# Reading a minibinder's interface with a MaoC/PaaZ domain

The target is a MaoC/PaaZ C-terminal domain-containing protein from Cognatishimia, possibly just one domain of it: MIGALTIGSQLVPEQVGAVSTDALVPYLEQVGDDNPLHRDPAVAVNAGLVGIPIPGQLLLSVMERYAKARTEGYALQRITVQFVSPVFTEKPFDLTGRVVAQHEAERVLVLRLQMHQNGERSVVGEARVSLHGTKENWWSLGGTPENP

The starting design is a 67-residue minibinder: MSGTITLTKDHGDDSVTLRLEYEDDDGSTTLEVTLRRDGSATVVSNVEPVEYELDDDRPIPVFRKVD

Computed backbone of the complex, before any changes:
């Protein structure tokens, strides 16, 4: 088997292209988020922001997708993100990750994840993935099924 | 918001737990919601939720941070 993840393994980085403010609208409507902070630049400016912030729950989902895509054969058990600064629409942002721990008995890897925009570390995350968790995440069944 | 926001999603076999933590100079506020495959839910918090609202027949907490 080639490409086994071990402590110190770096995940392949990913750059997410700029999420347009208009592209948020379907997501905001689906989750019932009417907060104008995510739609109206004037509201964001009055709140002291330099742009429209992407909702944190969407950033969590992006981080989760990244972790899953980089750990084929594992199932995600837990993901935690801490929001350090806003991630704005209309600008790209970068995802990186690294294996920082391994729990052999449980066949679990712990990943340190980061999201940067314009050189600033905006989100820091940690994910726990398991080889024994080949079951599909039931909560994610509304989206594209995770292969296998 | 002047504090730190942490969001955790924990995947169980028949449940998912979403945990929100907000930490500022006055301390930590936590809210934890577990949703189960049978449609039931539980909410645990170190602050009192002000009410629950139904969204698509699921309860969601509505809470307010004390200044």
């Amino acid at each position: 088997m080639i490409g086994a993840l071990t402590i110190g393994s770096q995940l392949v980085p990913e750059q997410v292209g700029a999420v347009s403010t208009d592209a948020l609208v379907p997501y905001l409507e689906q989750v019932g988020d009417d907060n104008p902070l995510h739609r109206d630049p004037a509201v964001a400016v009055n709140a002291g922001l330099v742009g429209i912030p992407i909702p944190g729950q969407l950033l969590l989902s992006v981080m989760e997708r990244y972790a899953k895509a980089r750990t084929e054969g594992y199932a995600l058990q837990r993901i935690t993100v801490q929001f350090v600064s806003p991630v704005f629409t209309e600008k790209p942002f970068d995802l990186t990750g690294r294996v920082v721990a391994q729990h052999e008995a449980e066949r679990v890897l712990v990943l340190r994840l980061q999201m940067h925009q314009n050189g600033e570390r905006s989100v820091v995350g940690e994910a726990r993935v398991s080889l024994h968790g080949t079951k599909e995440n039931w909560w994610s069944l509304g989206g594209t099924p995770e292969n296998p | 918001m002047s504090g730190t926001i942490t969001l955790t999603k924990d995947h169980g076999d028949d449940s998912v737990t979403l945990r929100l933590e907000y930490e500022d100079d006055d301390g930590s506020t936590t809210l934890e919601v577990t949703l189960r495959r049978d449609g039931s839910a539980t909410v645990v918090s170190n602050v009192e939720p002000v009410e629950y609202e139904l969204d698509d027949d699921r309860p969601i907490p509505v809470f307010r941070k004390v200044d």

The site includes a target strand running from Leu76 to Phe83, helical residues such as Gln30, Val31, Leu60 and Glu64, and the neighbouring Trp138 and Trp139. The binder's first strand pairs with that target strand through backbone hydrogen bonds. All structures and changes in binding described here are predictions, and none has been measured.

Each mutant is made from the running best and compared with it. Swaps always refer to binder residues.

## The first strand and its neighbours

What do Leu7Phe in the first strand and Ser15Pro in the second do to the starting design?

Result: Computed binding goes down, and the mutant has no reliable pose. Leu7 ordinarily rests against target Leu60 and Phe83, where a ring may be too bulky. Proline could also disturb the backbone hydrogen bond between Ser15 and target Trp138, so either swap may be responsible.

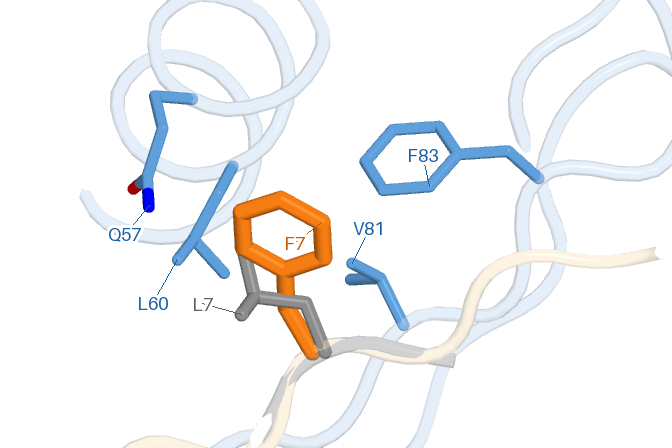
Leu7Phe near target Gln57, Leu60, Val81 and Phe83, with the old side chain gray, the new one orange and target residues blue. Only one of the repeated predictions is pictured each time, with dashes for its possible hydrogen bonds; the text counts only contacts that most of the models share.

How does Leu7Phe fare alongside Ile5Met, Lys9Ser and Gly12Ala?

Result: The set is predicted to be deleterious. Again the model cannot place the binder with confidence. Besides the possible crowding at position 7, serine is short and uncharged, and cannot reproduce the salt bridge from Lys9 to target Glu64.

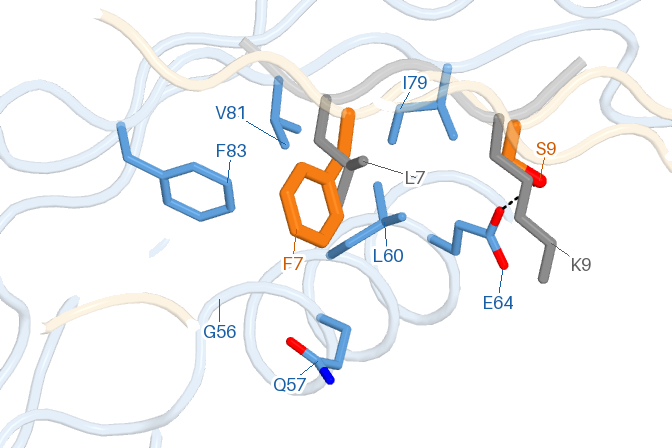
Leu7Phe and Lys9Ser near target Leu60, Glu64, Ile79 and Phe83.

What follows from Ile5Glu and His11Phe in the first strand, with Asp57Gly in a loop?

Result: The combination is predicted to be neutral, so the starting design remains the running best. Glu5 keeps isoleucine's packing and backbone bond with target Phe83. Phe11 still lies against target Leu76 and Gln77, and gains target Trp139 while giving up target Asn137 and the hydrogen bond to target Glu64. These changes may cancel. Position 57 makes no lasting contact either way.

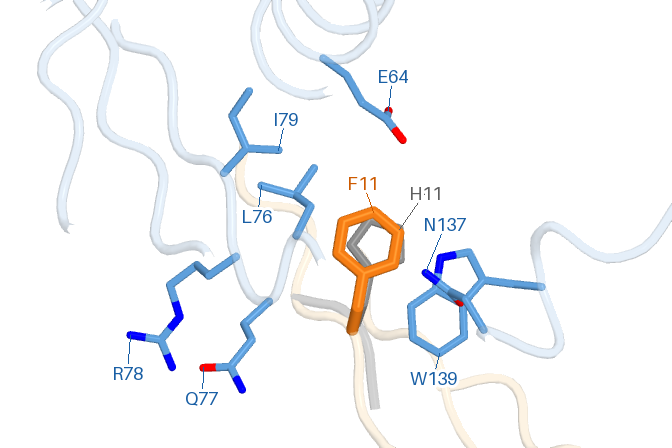
His11Phe among target Glu64, Leu76, Gln77, Asn137 and Trp139.

What happens with Leu7Ala and Lys9Glu?

Result: Computed binding falls, and no convincing complex forms. Alanine removes most of the side chain that meets target Leu60 and Phe83, while glutamate would put a negative charge beside target Glu64. Both are plausible causes.

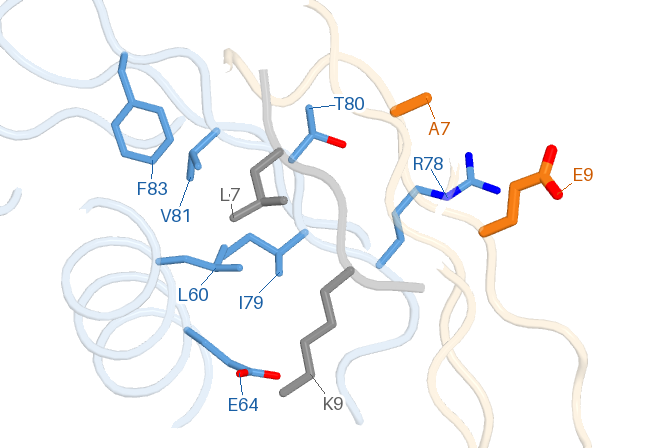
Lys9Glu and Leu7Ala, laid onto the earlier design's pose, near target Leu60, Glu64 and Phe83.

What about Ile5Glu, Thr6Val and Asp10Thr in the first strand, plus Asp55Leu in a loop?

Result: Computed binding goes up, and this mutant becomes the running best. Val6 settles against target Gln82, which threonine only grazed, and Glu5 preserves the contacts with target Phe83. Leu55 reaches target Val31, a nonpolar partner that aspartate did not engage. Nearby, binder Arg58, Pro61 and Val62 pick up target Gln30, Trp139 and Val31, respectively. The added packing may outweigh the loss of Asp10's salt bridge to target Arg78, though no swap can be credited alone.

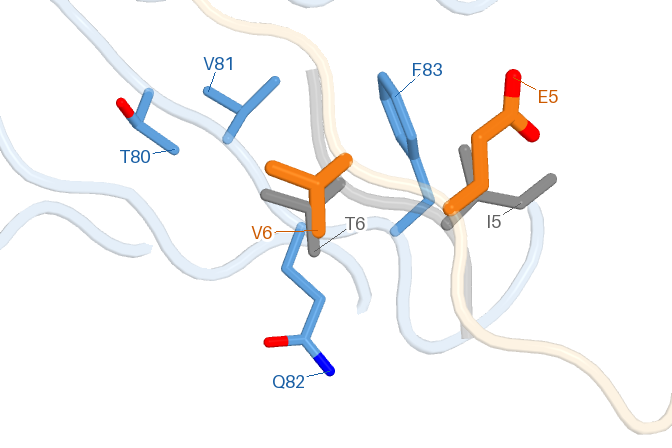
Ile5Glu and Thr6Val beside target Thr80, Val81, Gln82 and Phe83.

## The long loop and the strands beside it

What is the effect of Glu5Phe together with the loop swap Pro59Leu?

Result: The pair is predicted to be deleterious. Phe5 makes the same contacts with target Phe83 as glutamate does. Leu59 loses proline's backbone hydrogen bond to target Trp139, and binder Arg58, Pro61 and Val62 lose their packing too. Proline's rigidity may help hold this loop against the target.

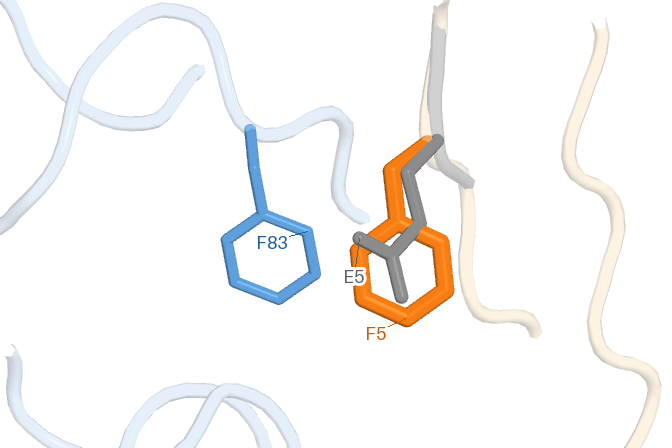
Glu5Phe next to target Phe83.

How does the binder respond to Leu55Phe in the loop, with Phe63Pro and Arg64His in the sixth strand?

Result: Computed binding drops. The binder shifts, Phe55 fails to keep leucine's contact with target Val31, and His64 only brushes target Gly32, where arginine packed. Binder Pro61 also leaves target Trp139. Pro63 lacks a backbone NH and may distort its strand.

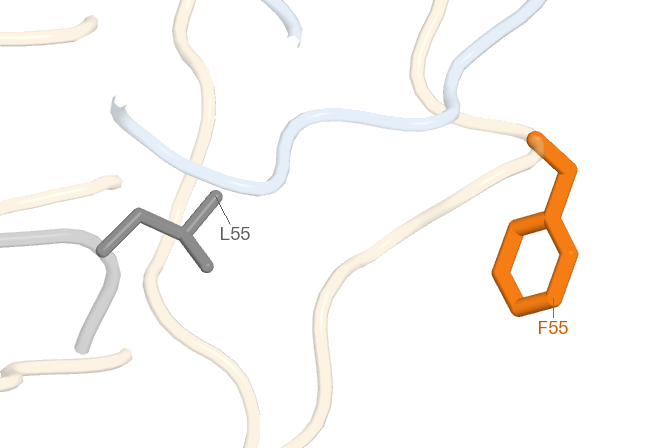
Leu55Phe, with the old binder laid onto the new pose and no target residue near enough to draw.

What do Lys9Asn, Gly12Asp and Arg64Glu do together?

Result: They are predicted to be strongly deleterious, leaving no dependable pose. Asparagine cannot form a salt bridge with target Glu64. The other swaps add negative charge, one in a loop by target Trp138 and one beside target Gly32, and may share the blame.

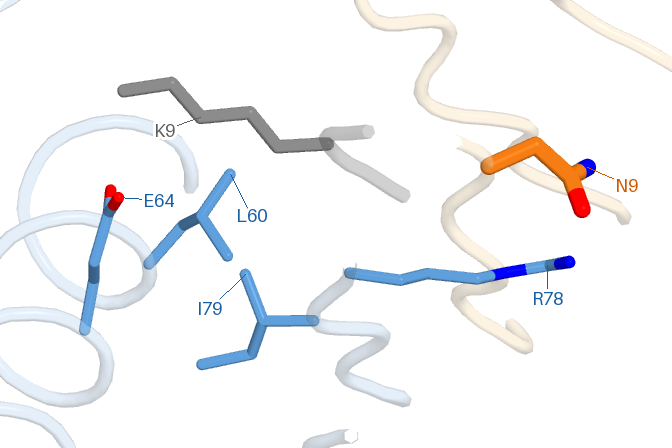
Lys9Asn, laid onto the earlier design's pose, near target Leu60, Glu64, Arg78 and Ile79.

And Lys9Arg, combined with Pro59Val and Arg64Tyr?

Result: Computed binding is about level, and the running best stands. Arg9 keeps the salt bridge to target Glu64 and packs against target Leu60 and Trp139, suggesting that another long, positive side chain can serve here. As the pose shifts, Val59 loses the backbone bond to target Trp139 and Tyr64 leaves target Gly32, perhaps offsetting any gain.

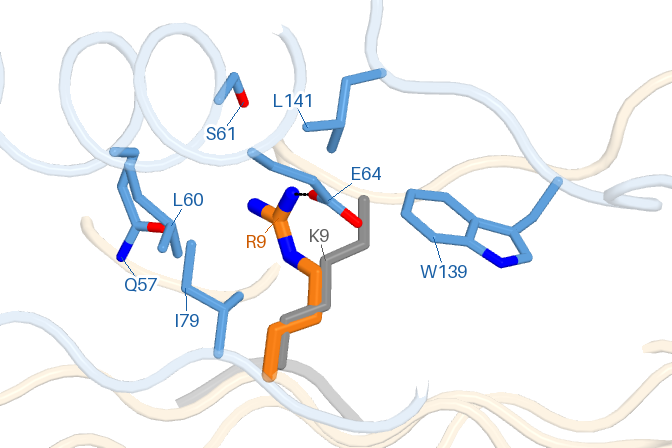
Lys9Arg among target Leu60, Glu64, Ile79 and Trp139.

## The tryptophan patch and its surroundings

What comes of Val16Ile in the second strand and Arg37Gln in a loop?

Result: Computed binding goes down. Position 16 still packs against target Trp139 and position 37 against target Trp138, although binder His11 loses target Asn137. Removing a positive charge may matter, but the contacts offer no clear explanation.

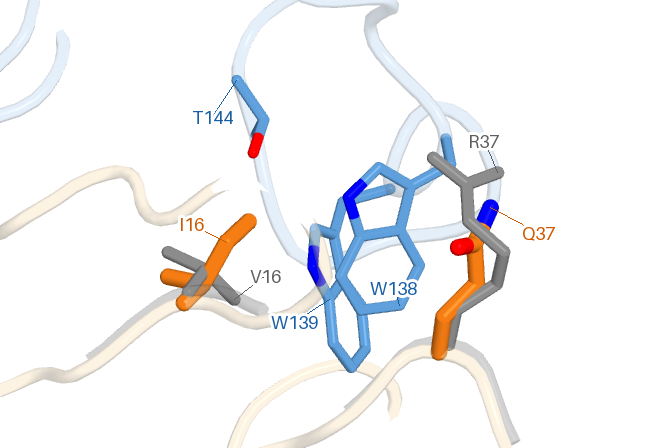
Val16Ile and Arg37Gln near target Trp138, Trp139 and Thr144.

What does His11Phe do when paired with Arg58Tyr?

Result: The pair is predicted to be beneficial, and both swaps enter the running best. Phe11 gives up the hydrogen bond to target Glu64 but keeps the backbone bond to target Gln77 and the packing on target Leu76, Gln77 and Asn137. A nonpolar ring may suit that leucine's surroundings. Tyr58 meets target Thr144 in place of Gln30. Since His11Phe also appears in an earlier neutral mutant, its own contribution is uncertain.

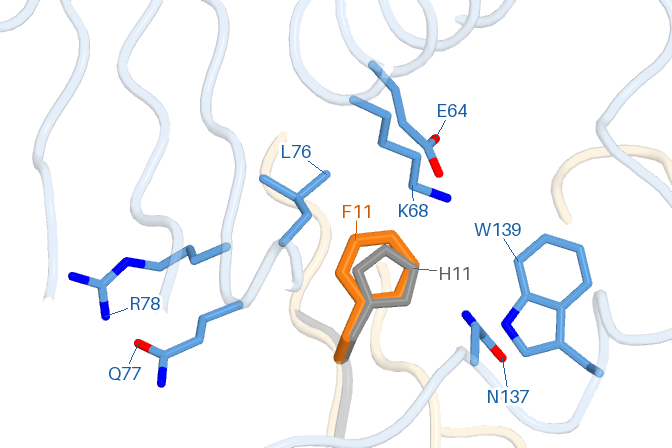
His11Phe beside target Glu64, Leu76, Gln77, Asn137 and Trp139.

How do Lys9Met and the loop swaps Asp13Phe, Tyr58Leu and Val62Phe fare?

Result: Computed binding decreases. Met9 retains the packing on target Leu60 and the backbone bond to target Ile79, but loses the salt bridge to target Glu64, which suggests that length without charge is insufficient. Phe13 hardly reaches target Trp138. Leu58 moves to target Tyr27 and Gln30, and Phe62 trades target Val31 for Tyr27 and Gln57.

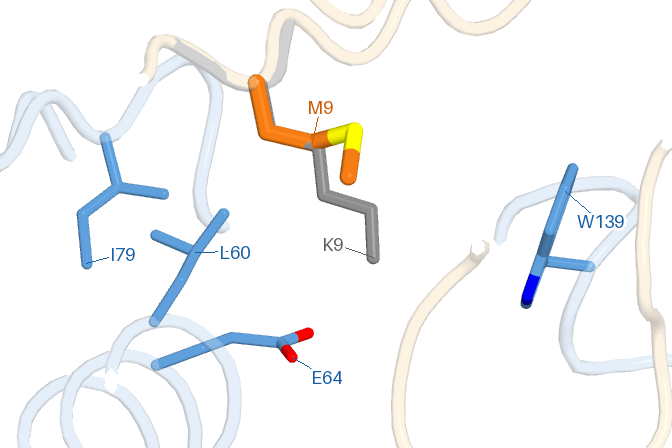
Lys9Met near target Leu60, Glu64, Ile79 and Trp139.

What if Glu5Ile, Phe11His and Leu55Asp restore starting residues, and Tyr58Leu is added?

Result: Computed binding goes down sharply. Ile5 keeps the contacts with target Phe83, and His11 hydrogen-bonds to target Glu64 and Asn137. However, the pose shifts, Asp55 loses target Gln30 and Val31, and Leu58 loses target Thr144. Detachment of this part of the loop is a likely contributor.

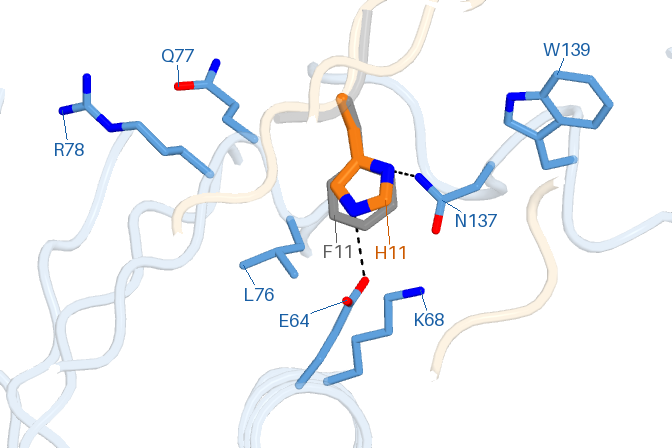
Phe11His among target Glu64, Leu76, Gln77, Asn137 and Trp139.

## The paired strand and the flanking loops

What is the outcome of Val6Leu, Leu7Val and Lys9Leu, all in the first strand?

Result: The swaps are predicted to be highly deleterious, and the binder cannot be placed reliably. Val7 may be too short to reach target Leu60 and Phe83, and Leu9 offers no charge to target Glu64. Leu6 also enlarges the side chain facing target Gln82.

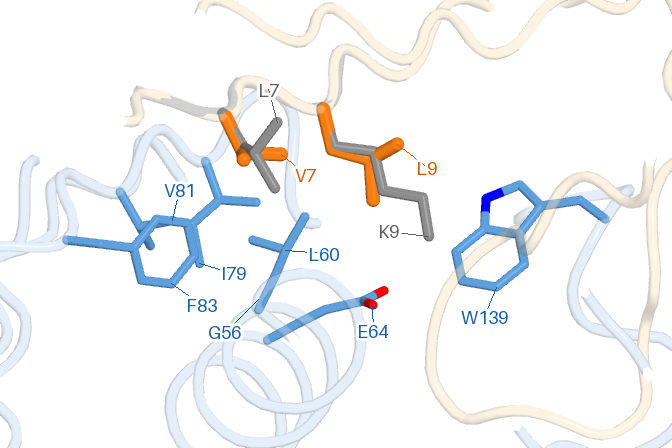
Leu7Val and Lys9Leu near target Leu60, Glu64, Val81 and Phe83.

What about Glu5Leu with the loop swap Asp14Pro?

Result: Computed binding declines. Leu5 makes glutamate's contacts with target Phe83, and position 14 only skims target Trp138 before and after. The contacts leave this result unexplained.

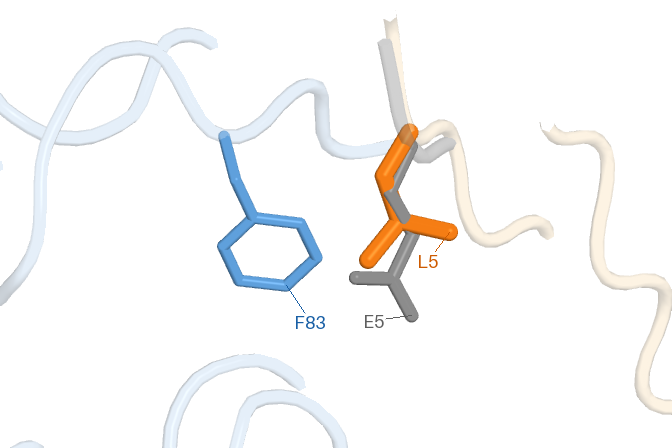
Glu5Leu beside target Phe83.

What do Leu35Ile in the third strand and Leu55Tyr and Asp56Asn in the long loop change?

Result: They are predicted to be neutral and are not carried forward. In a shifted pose, Tyr55 keeps target Gln30 but loses Val31, so this position appears to allow some variation. Position 35 remains at the fringe of target Trp138, and position 56 has no stable partner.

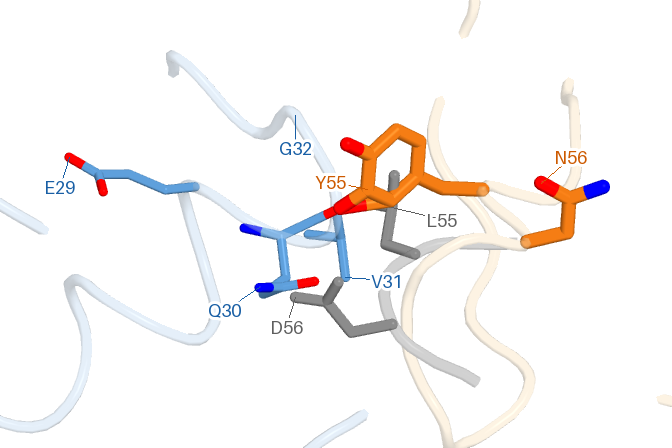
Leu55Tyr and Asp56Asn, with the old binder laid onto the new pose, near target Glu29, Gln30, Val31 and Gly32.

How do Asp56Pro, Tyr58Gln and Ile60Ser, all in the long loop, affect the design?

Result: Computed binding rises, making this mutant the running best. Ser60 hydrogen-bonds to target Glu64, whereas isoleucine merely grazed target Ser61. Gln58 leaves target Thr144, and Pro56 has no steady contact but may stiffen the loop. The pose shifts: binder Arg37 gains a salt bridge to target Glu136 and binder Leu54 packs on target Trp138, while binder Val16 leaves target Trp139. The new polar contacts may explain the gain, but the swaps' shares cannot be separated.

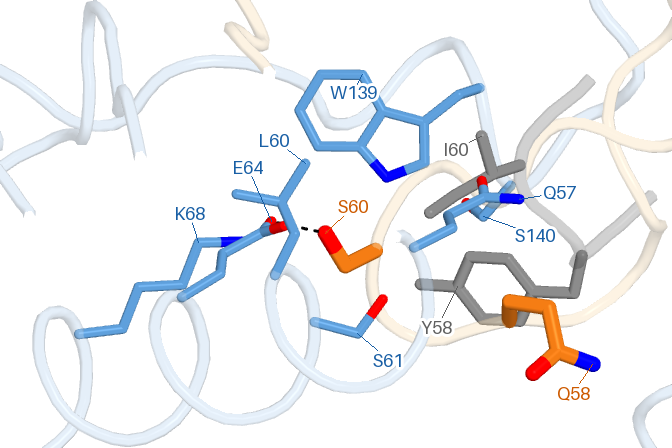
Tyr58Gln and Ile60Ser near target Ser61, Glu64, Trp139 and Ser140.

## The whole interface

The best design overall carries Ile5Glu, Thr6Val, Asp10Thr, His11Phe, Asp55Leu, Asp56Pro, Arg58Gln and Ile60Ser. Its modelled interface is confident, and its computed binding is far above that of the starting design.

Its sequence is: MSGTEVLTKTFGDDSVTLRLEYEDDDGSTTLEVTLRRDGSATVVSNVEPVEYELLPDQPSPVFRKVD

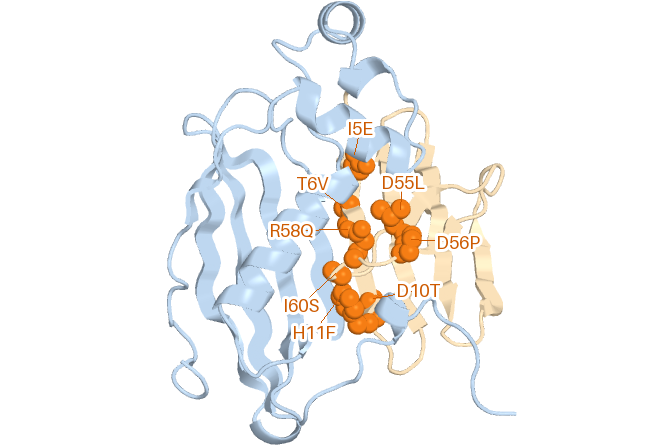
The final complex, with the target pale blue, the binder pale orange and side chains that differ from the start shown as orange spheres.

## What this target wants from a binder

The predictions favor a strand whose positions 5, 7, 9 and 11 pair with the backbone of target Phe83, Val81, Ile79 and Gln77. They favor leucine at 7, against target Leu60 and Phe83, and a long, positive side chain at 9, lysine or arginine, facing target Glu64. Glu5, Val6 and Phe11 complete the preferred strand.

Beyond it, the models favor Leu55 beside target Gln30, a small hydroxyl side chain at 60 for target Glu64, and Arg37 by target Glu136 and Trp138. Binder Val16, Leu54 and Pro61 cover the target's tryptophans, and the backbone of binder Lys65 bonds to target Val31.

The changes to avoid are enlarging or shrinking Leu7, removing the positive charge at 9, and loop swaps that give up packing near target Gln30, Val31 and Trp139. Every mutant combines several swaps, so these predicted preferences are inferences from recurring patterns.